# Fitting a minibinder to a bacterial head-tail adaptor protein

This site on a bacterial head-tail adaptor protein mixes acidic and basic side chains with aliphatic and aromatic ones. The chemical problem is to cover the nonpolar surface without stripping water from charged groups that have no other partner. All structures and binding effects described here are computed, not measured.

Target sequence: MEPDFLALMPHTVTVEPLTGRDDYGRPTYGAAVQYRARVVGKQRLVRAADGAERVSATTVYVAGAPGIGPEDRITLPDGSQPPVLAVSRVPDERGAHHEVVYCG

Starting minibinder, 88 residues: SSLRDFLKEIQKEMKKGHPRDLRSVLDEAREFVKTYPRTNLTTTTTTTTTTTTTTTTPLTQLIASYQDIVEDYLEDMWKRLSKNKKQG

The two are predicted to dock like this:
């Protein structure tokens, strides 16, 4: 991971991976993991996992490619937990480089 | 690094009250970023197989991410510097 890319990642986001659902159908989450990121409050149109086009209000660029999924719970630096609409994995010549998490 | 140096020069220019508007600065940054990352990831240099009309390559995605990130960084810097300025 090149240092100039990481230098632009001043934020930390917390991701809790989905582990299942409880007896009431509510999602359950695993241990929280912190990632270096840049949180950009820029609206854009994205195609969500269900195929519908939705407006993303916040884009999170996560250093590395940890495998964040659309059912995981992300907590932004302001403490908000917007729904994850889509995740794109961006590769480079070595493989995975970063992930782009589009939040609603 | 060259990206860091580029950003520092823009910050110096903004602090001097240079008359450039934010849009002009963002356009310059978008052009700089196209040549900065991953010189080994070329768009079409060696592949003579048909340029299928695929419009998004890994390099294109990487550049787009850098462009968004750098623009957000410069917008934040501009806002902070504008907030510190008195009326002209």
């Amino acid at each position: 991971m090149e240092p100039d890319f990481l230098a632009l990642m001043p934020h930390t986001v917390t991701v809790e991976p989905l582990t299942g659902r409880d007896d009431y159908g509510r999602p359950t989450y695993g241990a929280a993991v912190q990632y270096r990121a840049r949180v950009v409050g820029k609206q854009r149109l994205v195609r969500a996992a269900d195929g519908a086009e939705r407006v993303s209000a916040t884009t999170v660029y996560v250093a590395g490619a940890p495998g964040i999924g659309p059912e995981d719970r992300i907590t932004l630096p302001d403490g908000s937990q917007p729904p994850v609409l889509a995740v794109s994995r961006v590769p480079d010549e070595r493989g995975a480089h970063h992930e782009v998490v589009y939040c609603g | 690094s060259s990206l860091r140096d580029f950003l520092k020069e823009i910050q110096k220019e903004m602090k001097k009250g240079h008359p450039r508007d934010l849009r002009s600065v963002l356009d310059e940054a978008r052009e700089f970023v196209k040549t900065y990352p991953r010189t080994n990831l070329t768009t079409t240099t060696t592949t003579t197989t048909t340029t299928t009309t695929t419009t998004t390559t890994p390099l294109t995605q990487l550049i787009a991410s850098y462009q968004d990130i750098v623009e957000d960084y410069l917008e934040d810097m501009w806002k902070r510097l504008s907030k510190n300025k008195k009326q002209g």

At the start, the binder's third helix runs from target V90 and P91 across F5 and Y61 to the basic R38, K42 and R44. The binder's N-terminus and second helix meet target D4, and its connecting loop lies against target D92 and E93. Edits always name binder residues, and each trial is built on and compared with the running best.

## The third helix and its surroundings

Trial 1 assesses T50R+P58I, and the binder is predicted to outperform the starting design. Binder P58 rests on target P91, whereas I58 also reaches D92. Position 50 has no lasting contact with either side chain. Isoleucine may help by offering more packing surface, though neither edit is tested alone. Both are carried forward.

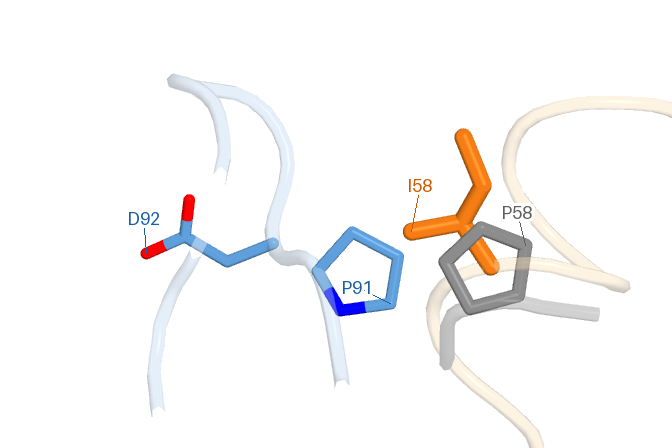
P58I beside target P91 and D92, with the old side chain in gray, the new one in orange and target residues in blue. In every panel, a dashed line is a polar contact in that particular model; some don't hold up in repeat predictions, and the text doesn't count them.

After L62Y+Y66F in trial 2, predicted affinity is far lower. Binder L62 lies against target V90 and H97; Y62 keeps H97, trades V90 for F5 and hydrogen-bonds to E2. Binder F66 still meets target F5 but lacks the hydroxyl that bonded to E2. The new bond apparently cannot make up for what is lost, and the pair is dropped.

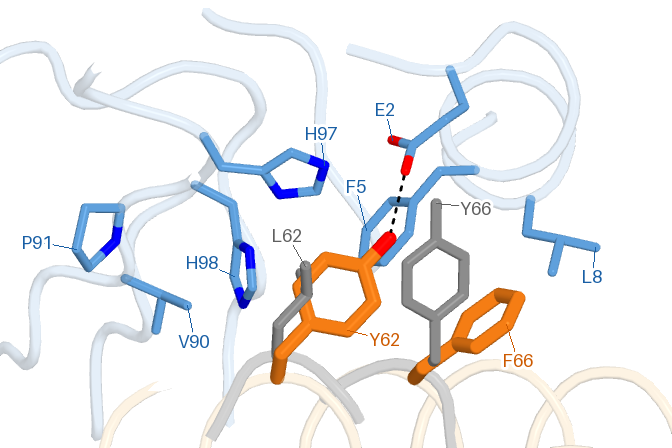
L62Y+Y66F among target E2, F5, V90 and H97.

P37V, when placed in the running best in trial 3, shifts modelled binding favorably. Neither residue holds a contact with the target from this second-helix position. Elsewhere, binder L41 gains target E2, the T43 backbone bonds to E93, and Q61 meets P91, while binder D68, D72 and D76 lose salt bridges. Removing proline's backbone constraint may let the neighboring loop settle against the target. P37V is kept.

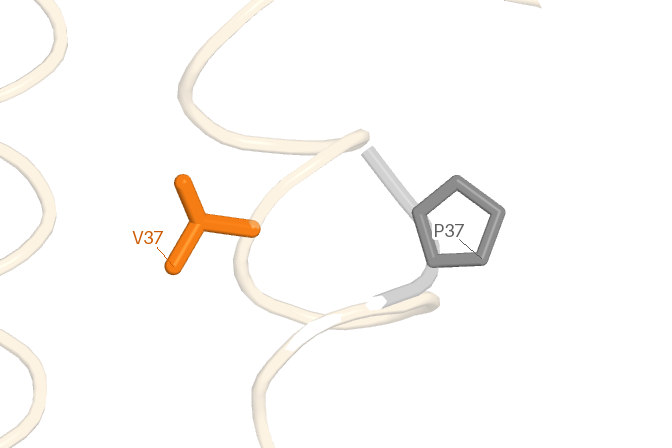
P37V, with the old binder laid onto the new pose and no target residue close enough to draw.

## The target's N-terminal helix and the patch around Y61

In trial 4, predicted engagement of the target by the L3T+R4Y+I69K variant wanes sharply. Beforehand, binder L3 rests on target D4, R4 grazes D4 and A7, and I69 nestles among F5, L8, M9, Y61 and H98. The variant cannot be placed reliably, so its contacts are unknown. Burying lysine's charge in a largely nonpolar patch is a plausible cause, but the other edits may contribute. None is kept.

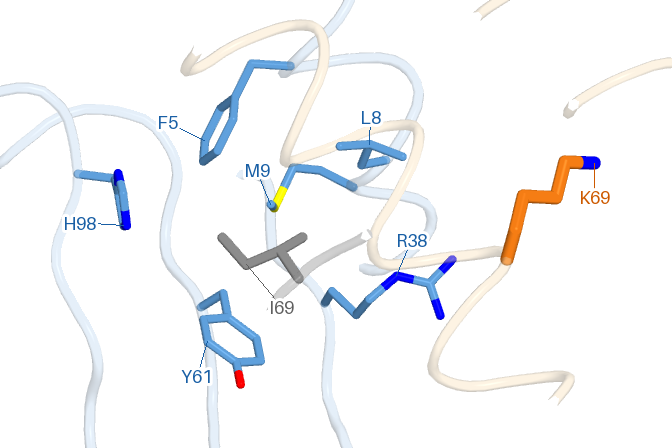
I69K laid onto the earlier design's pose, with target F5, L8, M9, R38, Y61 and H98.

Carrying S1R+V70Y in trial 5, the binder is expected to attach far less firmly. Binder Y70 packs against target L8, which valine only brushes. However, R1 loses serine's hydrogen bond to target D4, and binder Y36 lets go of D4 too. Those losses may outweigh the added packing, and the pair is discarded.

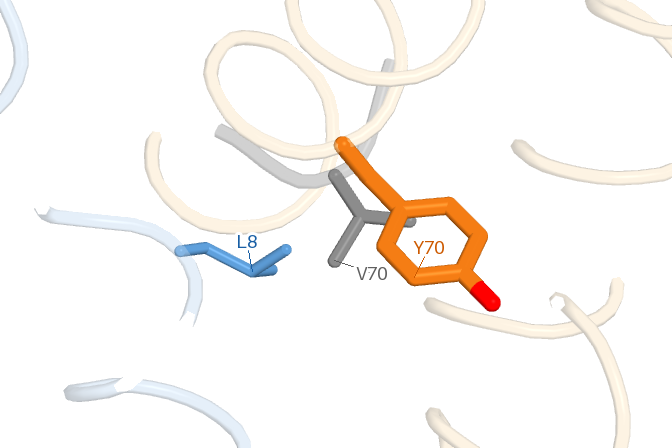
V70Y beside target L8.

I'd call T54R+D68N, trial 6, about neutral for predicted binding. Position 54 has no stable partner before or after. Binder D68 skims target Y61, and N68 skims both Y61 and R44, while binder E75 gains a salt bridge to target K42. The negative charge at 68 seems to contribute little in this pose. The running best stands.

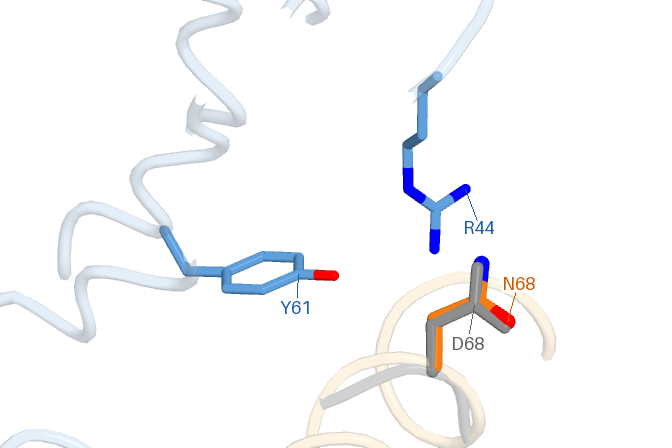
D68N near target R44 and Y61.

Trial 7 assesses R4M+D68M+I69L, and the binder is computed to outperform the running best. Binder M4 packs against target D4 and A7, which arginine only grazes. M68 lies along target R44, Y61 and V100, with a backbone hydrogen bond to Y61. L69 keeps target F5, L8, M9 and Y61 and exchanges H98 for R38. Binder D72 and E75 also gain salt bridges to target R44 and K42, respectively.

Methionine is flexible and nonpolar, so it can follow an aromatic ring or the carbon stem of an arginine. That may explain the fuller packing, though the credit belongs to the set. All three edits are carried forward.

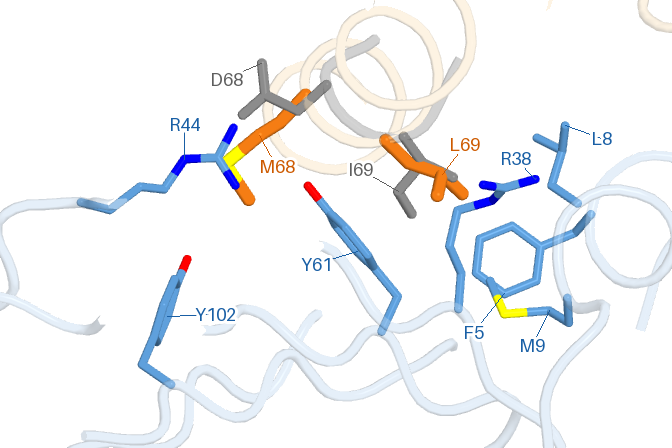
D68M+I69L among target F5, L8, M9, R38, R44 and Y61.

## The binder's loop, N-terminus and tyrosines

After T45L in trial 8, predicted affinity is about the same. Neither threonine nor leucine settles against the target from this loop position, so the extra nonpolar surface presumably has nothing to cover. The edit is not kept.

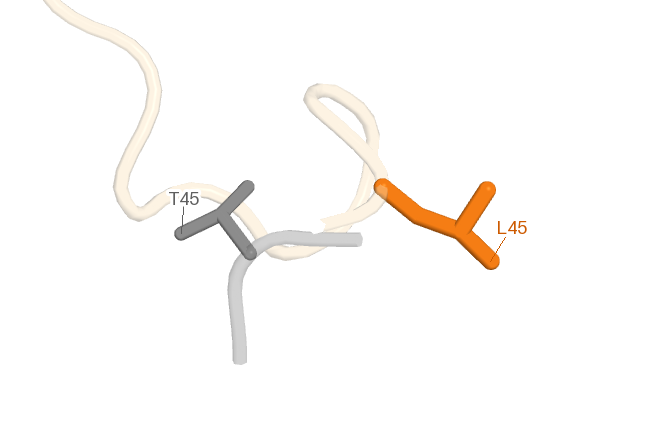
T45L, with the old binder laid onto the new pose and no target residue within drawing range.

S1L+T45L, when placed in the running best in trial 9, shifts modelled binding unfavorably. L45 again finds no partner. Binder S1 has a backbone hydrogen bond to target D4 that L1 lacks, and one appears at binder L3 instead. Since T45L alone is neutral, suspicion falls on S1L. Both are dropped.

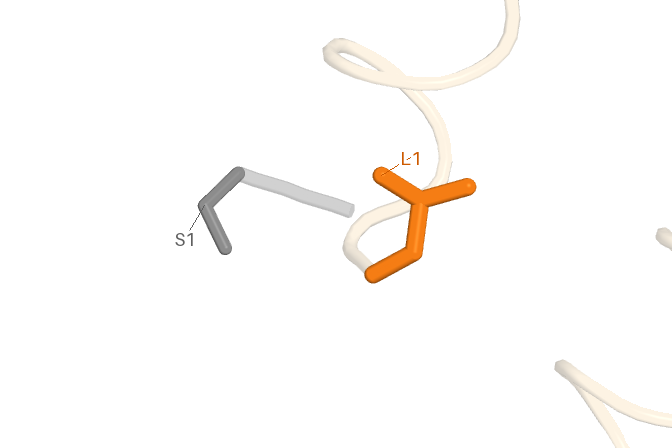
S1L, with the old binder overlaid on the new pose and no target residue near enough to show.

In trial 10, predicted engagement by the Y73F variant persists essentially unchanged. Binder Y73 touches target L8 and R38, whereas F73 touches only L8. The hydroxyl and the R38 contact therefore look dispensable, but removing them brings no gain, and tyrosine stays.

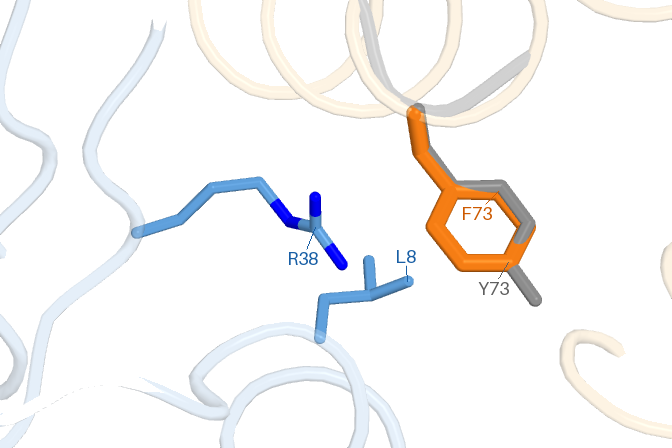
Y73F beside target L8 and R38.

Carrying S1K in trial 11, the binder is expected to attach far less firmly. The backbone bond to target D4 again disappears from position 1 and appears at binder L3. Lysine might seem a natural partner for aspartate, yet it forms no lasting contact. Opposite charges probably need a geometry that this position cannot supply. Serine stays.

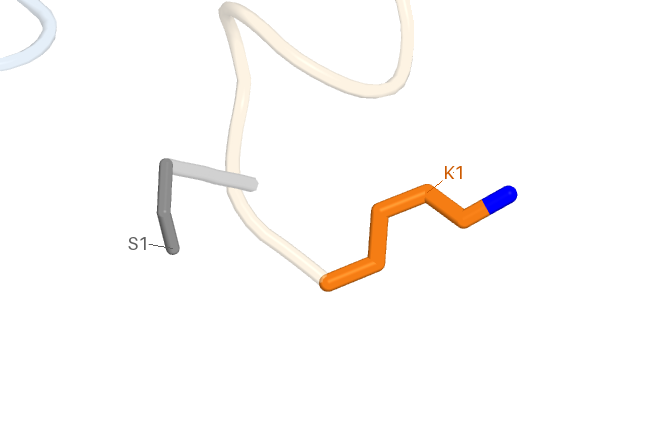
S1K, with the old binder laid onto the new pose and no target residue close enough to draw.

I'd call L41F+Y66H, trial 12, a loser for predicted binding. Binder F41 keeps leucine's contact with target E2 and adds D92 and H97. H66, like tyrosine, bonds to target E2 and touches F5, and it also packs against E2. The binder's N-terminal stretch gains contacts, but Y36 loses its bond to target D4, and T42 and T43 lose contacts with target E93. Local gains may be paid for elsewhere, and neither edit is kept.

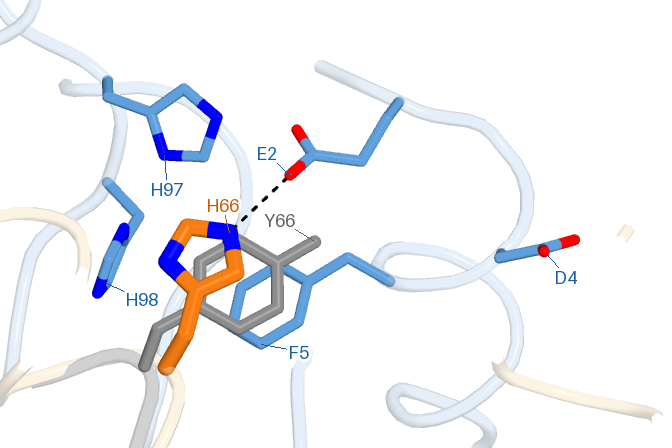
Y66H among target E2, D4, F5, H97 and H98.

Trial 13 assesses S1L alone, and the binder is predicted to fall far short of the running best. The backbone bond to target D4 moves from position 1 to binder L3, and binder T43 loses a bond to target E93. Leucine, lysine and arginine all forfeit the D4 bond, suggesting that serine's small size or hydroxyl helps position the terminus. The contacts do not clearly explain the milder loss alongside T45L. The edit is discarded.

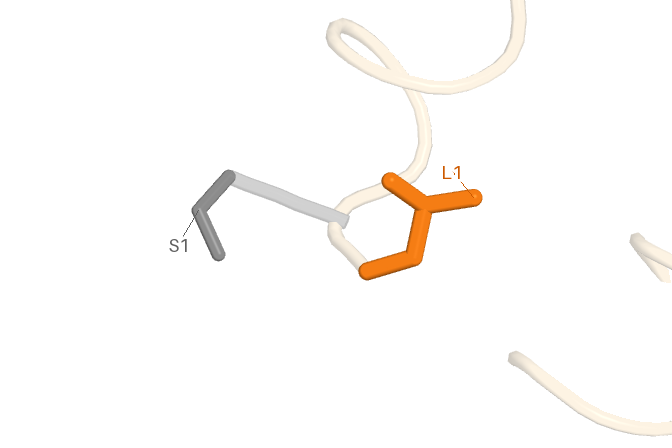
S1L, with the old binder superposed on the new pose and no target residue within drawing range.

After L41F+T44A in trial 14, computed affinity is about the same. Binder F41 again reaches beyond target E2 to D92 and H97, while position 44 remains unengaged. Binder T42 and T43 lose contacts with target E93, so gains and losses may cancel. The running best is unchanged.

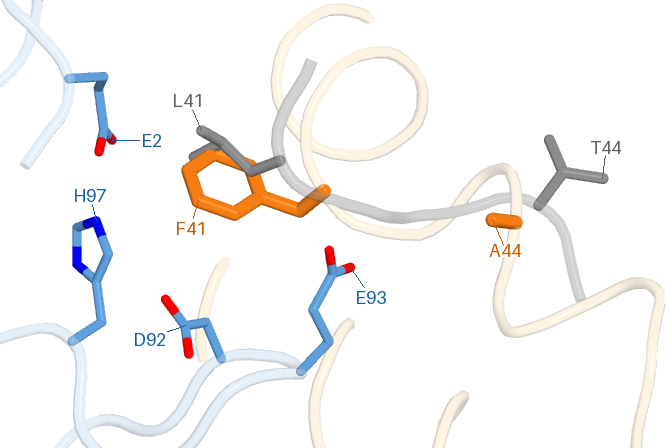
L41F+T44A near target E2, D92, E93 and H97.

Y66H, when placed alone in the running best in trial 15, shifts predicted binding very unfavorably. Histidine preserves the bond to target E2 and the contact with F5. Yet binder Y36 loses its bond to target D4, L62 leaves V90, and L69 leaves M9. A shorter side chain may reach E2 only by shifting the surrounding interface. This implicates Y66H in trial 12, although why that pair suffers less is unclear. Tyrosine stays.

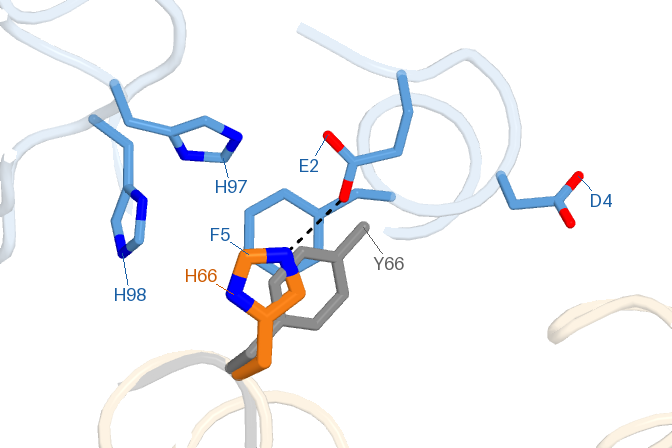
Y66H with target E2, D4, F5, H97 and H98.

## The acidic edge and the nonpolar center

In trial 16, modelled engagement by the L41P+D76Y variant wanes sharply. P41 loses leucine's contact with target E2, and binder T42 and T43 release target E93. Binder D76 only brushes target R38, and Y76 finds no stable partner. Proline may bend the loop away from the target, though its effect is not isolated. Both edits are dropped.

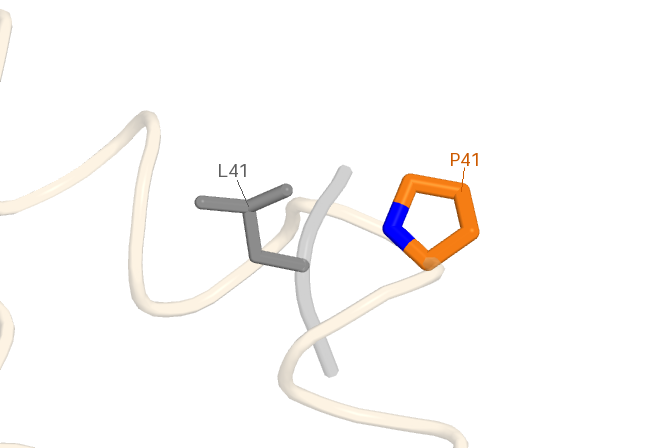
L41P, with the old binder laid onto the new pose and no target residue near enough to show.

Carrying L7F+L69F in trial 17, the binder is expected to attach less firmly. Binder F7 packs against target L8, which leucine only skims, and F69 meets the same target residues as L69. Binder Y66 gains target H97, while T42 loses E93. The contacts offer no clear explanation, though the rigid rings may fit less comfortably. Both leucines stay.

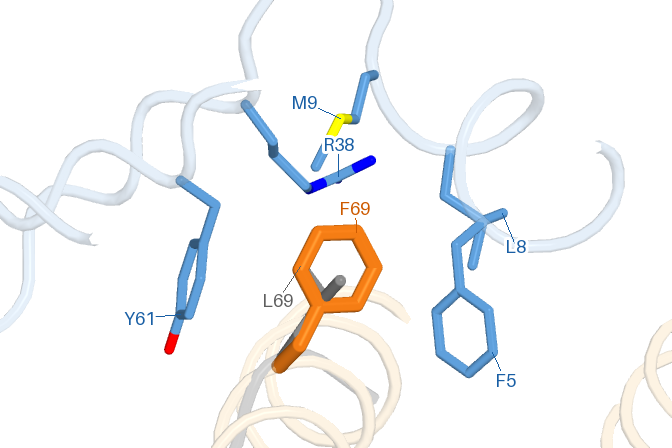
L69F among target F5, L8, M9, R38 and Y61.

I'd call Y36R+Q61F+M68R, trial 18, a heavy loser for predicted binding. Binder R36 replaces tyrosine's hydrogen bond and packing at target D4 with a salt bridge, and binder F61 adds target V90 to its P91 contact. R68, however, gives up methionine's contacts and brings positive charge close to target R44. The binder's loop also loses contacts with target E2 and E93. Repulsion is a likely contributor, but the edits are not separated, and none is kept.

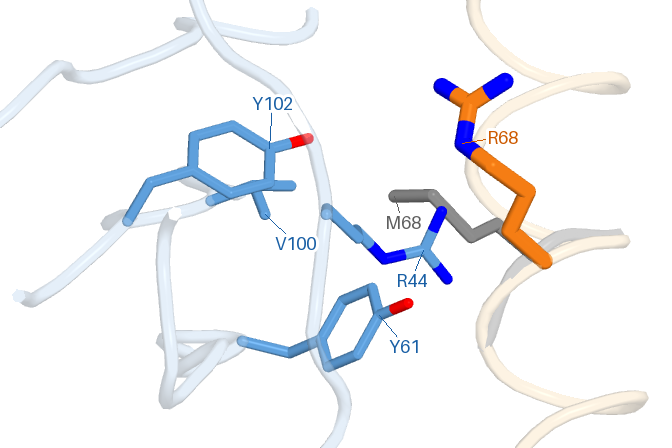
M68R near target R44, Y61, V100 and Y102.

## The whole interface

The overall best is the design from trial 7, carrying R4M+P37V+T50R+P58I+D68M+I69L. It is predicted to bind far better than the start.

Final sequence: SSLMDFLKEIQKEMKKGHPRDLRSVLDEAREFVKTYVRTNLTTTTTTTTRTTTTTTTILTQLIASYQMLVEDYLEDMWKRLSKNKKQG

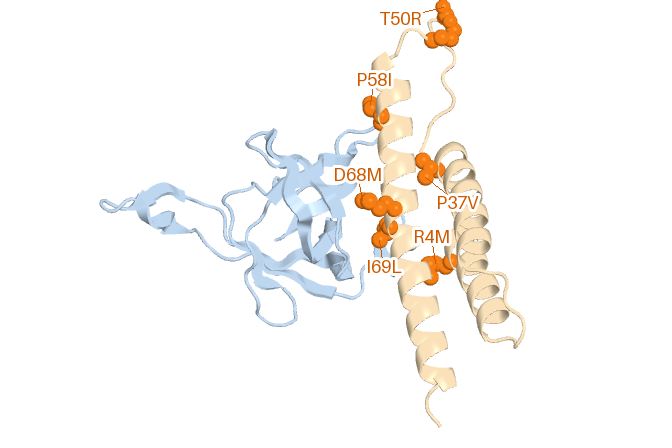
The final complex, with the target in pale blue, the binder in pale orange and side chains that differ from the start as orange spheres.

The predictions favor nonpolar, nonaromatic side chains at several interface positions: isoleucine at 58 against target P91 and D92, methionine at 68 against R44, Y61 and V100, leucine at 69 against F5, L8 and M9, and methionine at 4 against D4 and A7. Each preference rests on grouped edits. Valine in place of proline at 37 helps on its own, apparently indirectly.

Around that packing, the predictions favor preserving polar contacts: a small serine at 1 for target D4, and tyrosine at 66 for target E2 and F5. The best model also keeps binder Y36 on target D4, T42 and T43 on E93, and acidic D72 and E75 facing the K42 and R44 patch. Leucine at 45 and phenylalanine at 73 are tolerated without benefit.

The clearest things to avoid are long side chains at 1 and histidine at 66. With less certainty, since they come in combinations, the predictions also disfavor positive charge at 68 or 69, proline at 41, tyrosine at 62, and phenylalanine at 66 or 69.